Sequence changes in a nanobody designed against a PIN domain-containing protein

The target is a PIN domain-containing protein from Candidatus Kaiserbacteria.

Target sequence, possibly a single domain: MESSRPEIILDSNVWIALFHEEDSQHDKACKLFDEITEHILVPEYVLIEVASVLKNYKRNAEALAFVRTTLENTVTLLPAGVLAHEAGALFCERNDRLTFIDTALLVLSREYRIITFDKALAKAMASV

Starting nanobody, numbered sequentially along the chain: EVQLVESGGGLVQAGGSLRLSCVASGITIDDHALAWYRQPPGNERDWVATIRYGETRYADSVKGRFTVSRDNAKNTLYLQMNSLEPEDTATYYCWDKWIAIWGQGTLVTVSS

Predicted structure:
């Protein structure tokens, strides 16, 4: 069992596109997912957002599958508590179009590779 | 302990067929995204096929010749490989994208 491989975080919009075949970025998400061999980490904020959005889209089976598999095994949940303080400070400082969850991912991008379909977040991560 | 164990590799003549198996233990694979990768001698590991909830996908080089499937009752992932070509020679690995572990691989050699 190899535990030292690079780690990657997928933004909620990548997960949503993957599980929602009518999403305009579904094919792109699938191709990306097919090639990932990094250890996928799921921040608690992303888990909450993806599960909620899939339920709102009436994709109940997909939401349950995502939650079940994310929590079941060696998939690492990144806890929200400590991250909330740093992300909250940055969120208030920036006062821009990034959501709180986007800002939390921006903080995490200093340590982890983040994949997102959000152009504003991608631009922010490139400026860091 | 979670393990993935591949089997079914061997030597086959071009045009032949093989069926690879990947048996999972320590987990239930029902909802998991599972994939086959292959590593040709001296090369990087390449994606071959993915099976996940409601969908199967294939690399262009194997479309129409390879079929990925799973049997949840046996906790097993399969790769049916037909019309094999020498370029298909590689060690084949199964991969569970959620638990991020590889099996040990099974060697497929396609002779002309």

All structures and binding effects described here are computed estimates that await experimental confirmation.

The first design, W98Q+I99S in CDR3, ranks lower than the starting nanobody. The binder's Trp98 lies against target Trp15, Phe66 and Thr69, of which glutamine keeps only Thr69. Binder Ile99 rests on target Asn73, whereas serine only grazes Asn73 and His39. Lost hydrophobic packing is a likely cause, although the two changes cannot be separated.

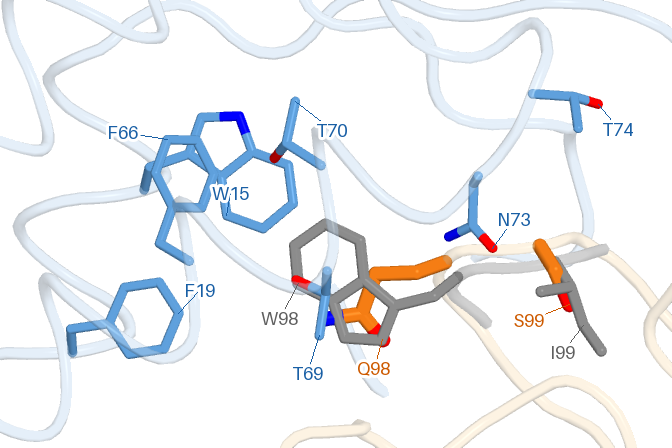
W98Q+I99S near target Trp15, Phe66, Thr69 and Asn73, with old side chains in gray, new ones in orange and target residues in blue. These views use one predicted model apiece and draw its polar contacts as dashes; the text counts only contacts that most of the models share.

With Y53T+K97N, the design ranks far lower than the start. In the starting binder, Tyr53 of CDR2 touches target Ala61 and Glu62, and Lys97 of CDR3 hydrogen-bonds to the backbone of target Phe33, Asp34 and Ile36, at the end of a helix. Asparagine may be too short to replace the lysine, but the variant cannot be placed reliably, so its contacts are unknown.

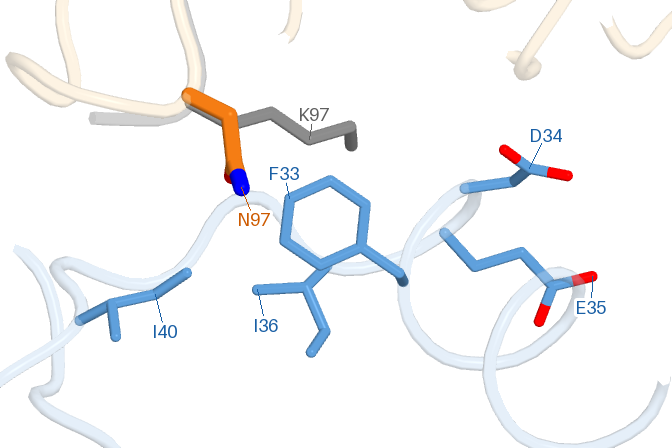
K97N, overlaid on the earlier design's pose, beside target Phe33, Asp34 and Ile36.

The CDR2 pair R52I+R57G also ranks far lower than the start. Binder Arg52 lies against target Leu18 and Phe33 and hydrogen-bonds to the Leu18 backbone, while binder Arg57 contacts target Cys30 and forms salt bridges with Asp27 and Asp34. The variant has no dependable binding geometry, possibly because glycine leaves these acidic residues without their charged partner.

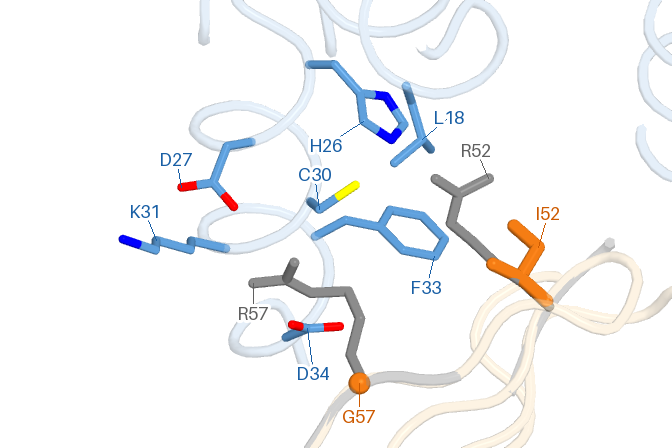
R52I+R57G, overlaid on the earlier design's pose, with target Leu18, Asp27, Phe33 and Asp34.

Combining D31Y+R57W+I101K gives a design that ranks far lower than the start. It removes the salt bridges of binder Arg57 and another between Asp31 of CDR1 and target Arg68; binder Ile101 has no persistent contact to lose. Lost charge pairing is a plausible reason, but the new complex is too uncertain to confirm it.

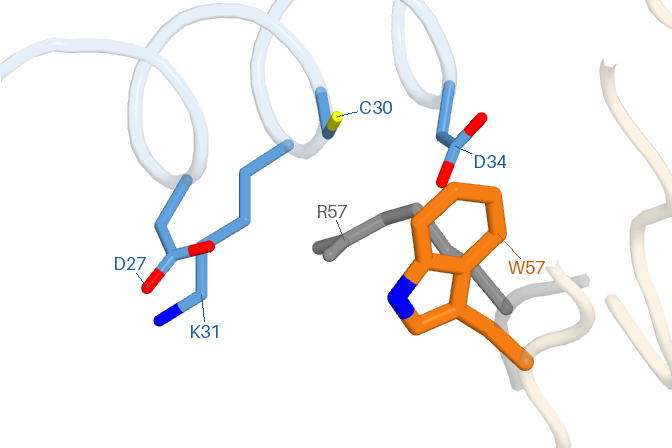
R57W beside target Asp27, Cys30, Lys31 and Asp34.

The single change Y53W ranks higher and becomes the best design so far. Where the tyrosine meets target Ala61 and Glu62, the tryptophan settles against Leu18 and Phe19. This nonpolar patch probably suits a large aromatic ring better, and the gain comes even though binder Arg57 loses its salt bridge to target Asp27.

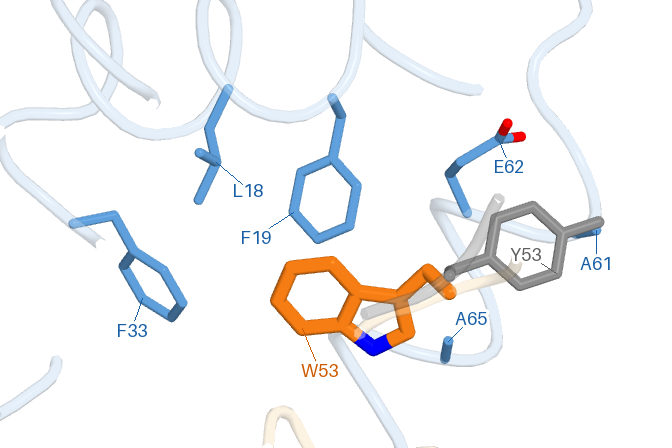
Y53W among target Leu18, Phe19, Ala61 and Glu62.

Built on Y53W, the design R57L+W98K ranks far lower than its parent. Leucine cannot replace the salt bridge from binder Arg57 to target Asp34, and lysine puts a charge where binder Trp98 meets target Trp15, Phe66, Thr69 and Val75. Either mismatch could be responsible, and no trustworthy pose emerges to distinguish them.

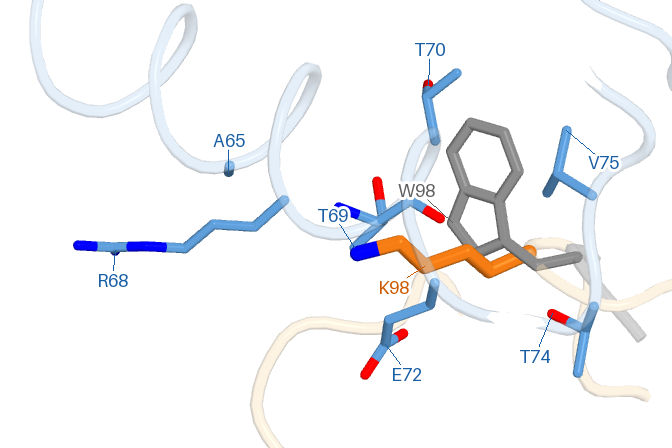
W98K, overlaid on the earlier design's pose, near target Thr69, Thr70 and Val75.

Three CDR3 changes, W95S+K97R+A100S, together rank far lower than the best design so far. Binder Ser95 gives up the tryptophan's contact with target Thr37. Binder Arg97 keeps the hydrogen bond to the target backbone at Ile36 but trades those at Phe33 and Asp34 for one at Glu38. A new bond from binder Ser100 to the backbone of target Ile40 apparently does not compensate.

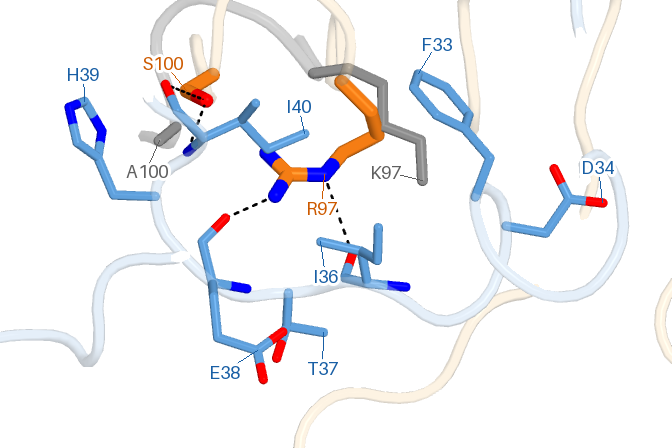
K97R+A100S along the target segment from Phe33 to Ile40.

The design carrying I27M+A100Y ranks far lower as well. Position 27 in CDR1 has no lasting target contact with either side chain. Binder Ala100 touches target His39, and tyrosine adds packing with Arg5 and Glu38 and a hydrogen bond to Arg5. These added contacts do not explain the decline.

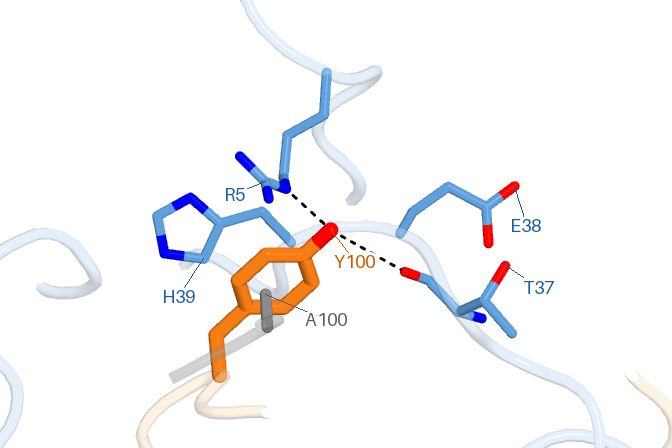
A100Y with target Arg5, Glu38 and His39.

E55K+I99V ranks higher, and both changes join Y53W in the best design so far. In CDR2, Glu55 only brushes target His26, and lysine brushes Glu21. In CDR3, a marginal contact of Ile99 with target Thr74 gives way to one between valine and Arg5. A positive charge may suit the nearby acidic surface, but such faint contacts establish no cause.

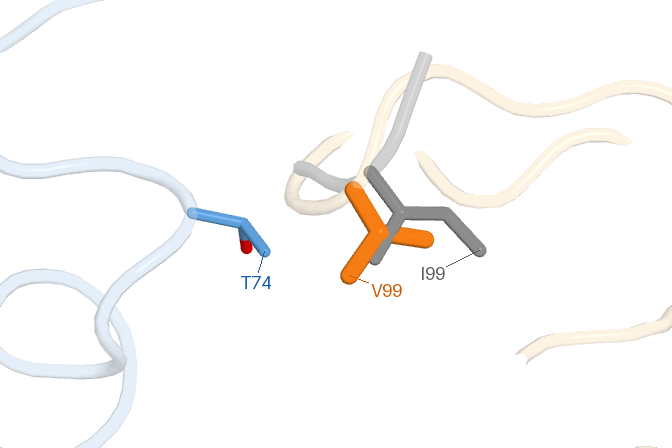
I99V beside target Thr74.

Adding A33S+R52S produces a design that ranks lower. At position 33 in CDR1, serine lies against target Phe33 just as alanine does. Binder Ser52 loses the arginine's contact with target Leu18 and scarcely reaches Phe33, although binder Trp53 picks up Leu18. Poorer coverage of this nonpolar patch, or hydroxyl groups placed beside it, may account for the result.

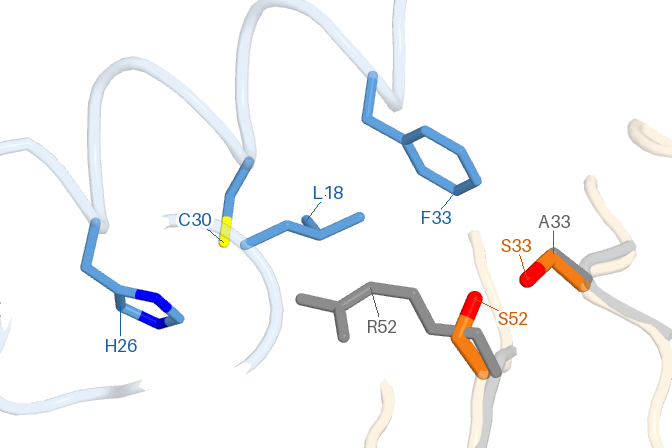
A33S+R52S near target Leu18, Cys30 and Phe33.

The combination D30R+D31S+V99D likewise ranks lower than the best design so far. Binder Asp31 contacts target Ala65 and pairs with Arg68, whereas serine makes a backbone hydrogen bond to Thr69. Binder Arg30 finds no stable partner, and binder Asp99 hydrogen-bonds to target Thr74. The new bonds may not repay the lost salt bridge, particularly as binder His32 and Trp53 lose their packing with target Thr69 and Phe33, respectively.

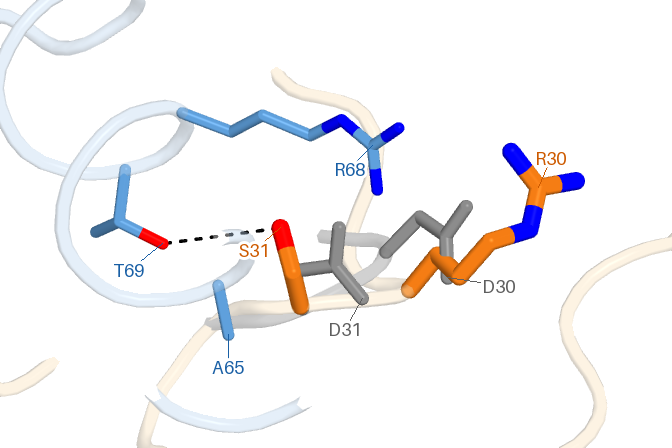
D30R+D31S with target Ala65, Arg68 and Thr69.

When W53R+V99L+A100S is introduced, the design ranks far lower. Binder Trp53 covers target Phe19, Phe33 and Ala65, while arginine only skims Phe19, Glu62 and Ala65. Binder Leu99 gains contact with target Thr74, and binder Ser100 a hydrogen bond to target His39, but CDR1 loses some packing. Exchanging an aromatic ring for a charge at a hydrophobic patch probably contributes.

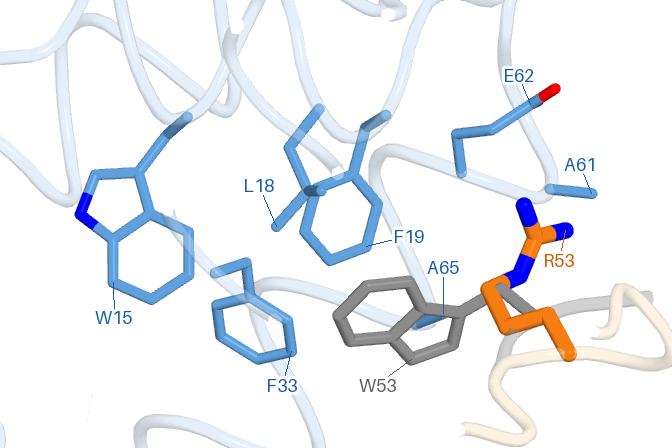
W53R among target Phe19, Phe33, Glu62 and Ala65.

W95D+K97E+V99P ranks far lower than the best design so far. Acidic residues replace binder Trp95, which rests on target Thr37, and binder Lys97, which donates hydrogen bonds to the target backbone. A carboxylate cannot donate those bonds, and proline may distort CDR3, but without a credible model of the complex these remain inferences.

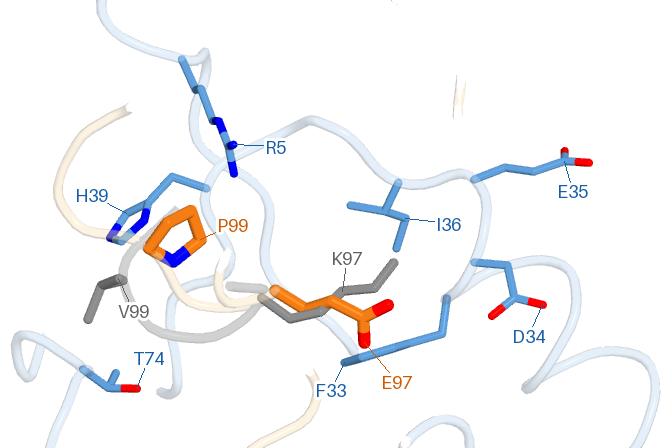
K97E+V99P near target Arg5, Phe33, Asp34 and Ile36.

Changing CDR2 by T50N+W53S+R57Q also leaves the design ranking far lower. The parent holds target Asp34 with a hydrogen bond from binder Thr50 and a salt bridge from binder Arg57. The variant, whose placement is unresolved, lacks both that charge and the aromatic ring at position 53, so it may weaken two neighboring anchors at once.

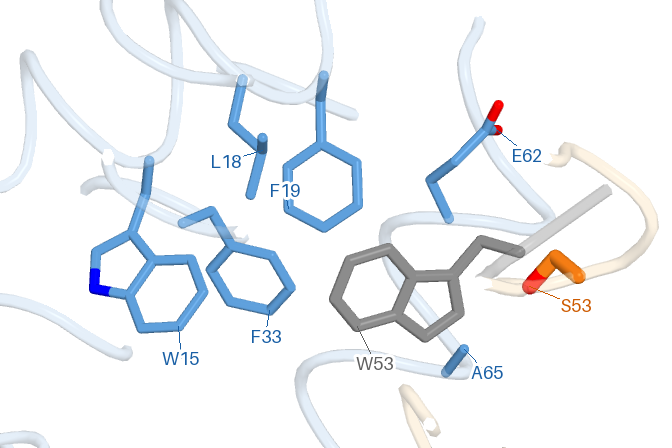
W53S, overlaid on the earlier design's pose, with target Phe19, Phe33 and Ala65.

The design with R57S+A100H ranks far lower than its parent. Binder Ser57 hydrogen-bonds to target Asp34 but lacks the arginine's charge and its contact with Cys30, both of which binder Arg52 now supplies. Binder His100 adds contact with target Glu38, while framework Trp102 loses target Thr37. Arg52 may be an inadequate stand-in, or position 100 may tolerate bulk poorly.

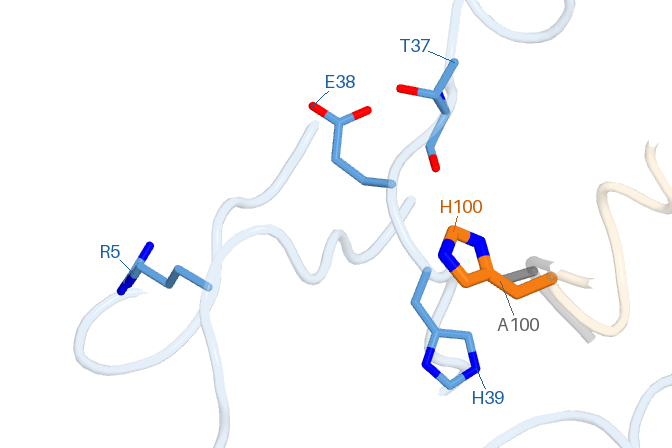
A100H beside target Thr37, Glu38 and His39.

For T50L+R57S+W95F, the ranking is again far lower. Binder Phe95 preserves the contact with target Thr37, and binder Ser57 and Arg52 again engage target Asp34. Binder Leu50, however, sets a nonpolar side chain against that carboxylate in place of the threonine's hydrogen bond. A poorer environment for Asp34 is a reasonable explanation.

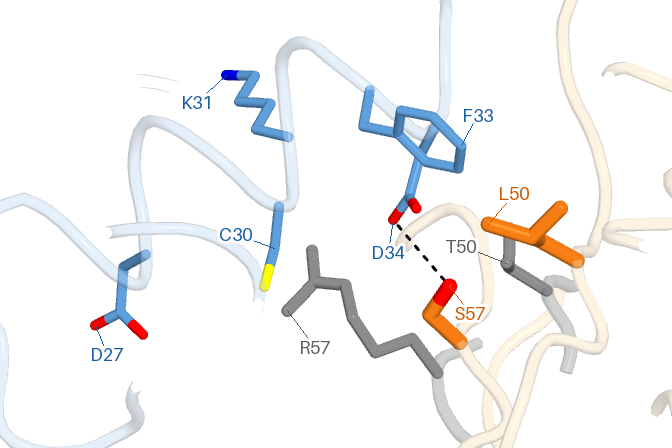
T50L+R57S around target Cys30, Phe33 and Asp34.

With D30S+R52G+W53Y, the design ranks higher than the best design so far, and the changes are kept. Binder Asp30 has only a glancing contact with target Thr69, and neither Ser30 nor Gly52 steadily touches the target. Binder Tyr53 now covers target Leu18, Phe19 and Phe33, including surface previously held by Arg52, and binder Trp98 gains target Ile40, Val42 and Thr70. Glycine may give the ring room or backbone freedom to reach a patch that the starting tyrosine misses, though no single change can be credited.

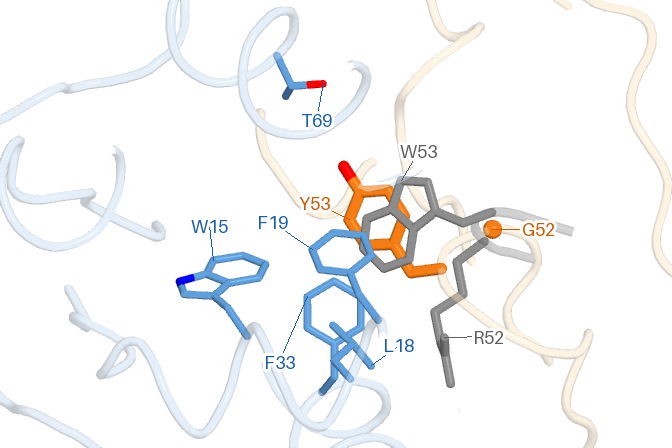
R52G+W53Y near target Leu18, Phe19 and Phe33, with the old binder overlaid on the new pose.

This last design is the best overall and ranks far higher than the start. It differs by D30S+R52G+E55K+I99V, position 53 having returned to tyrosine, and its interface is predicted with confidence.

Final nanobody: EVQLVESGGGLVQAGGSLRLSCVASGITISDHALAWYRQPPGNERDWVATIGYGKTRYADSVKGRFTVSRDNAKNTLYLQMNSLEPEDTATYYCWDKWVAIWGQGTLVTVSS

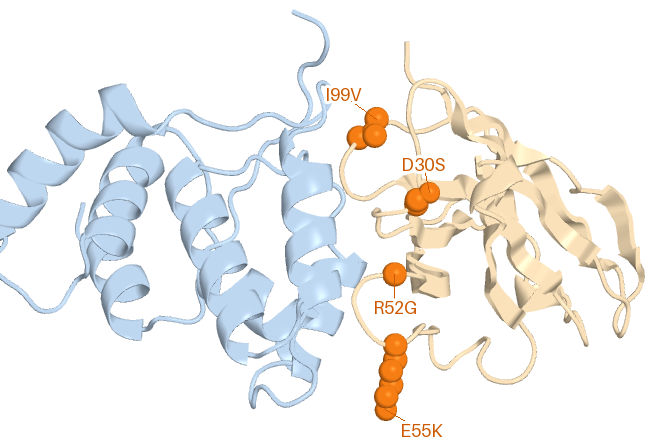
The final complex, with the target in pale blue, the binder in pale orange and side chains that differ from the start as orange spheres.

The predictions favor a binder that combines polar anchors around target Asp34 with aromatic packing nearby. On the binder, Thr50 and Arg57 offer that carboxylate a hydroxyl and a positive charge, while Lys97 and framework Tyr37 hydrogen-bond to the target backbone at the helix end. An aromatic residue at binder position 53 suits target Leu18, Phe19 and Phe33, and binder Trp98 suits the hydrophobic site around target Trp15 and Phe66. Supporting contacts run from binder Trp47 to target Asp34, from binder Trp95 and Trp102 to target Thr37, and from binder Asp31 to target Arg68. Binder position 52 can be glycine, at least alongside Tyr53 and Ser30.

The predictions disfavor designs that replace binder Thr50, Arg57, Trp95 or Lys97, put nonaromatic polar residues at 53 or 98, lose the acid at 31, or enlarge Ala100, although each of these is tested only in combination with other changes. Extra contacts at the edge of the interface are not expected to make up for a lost central anchor.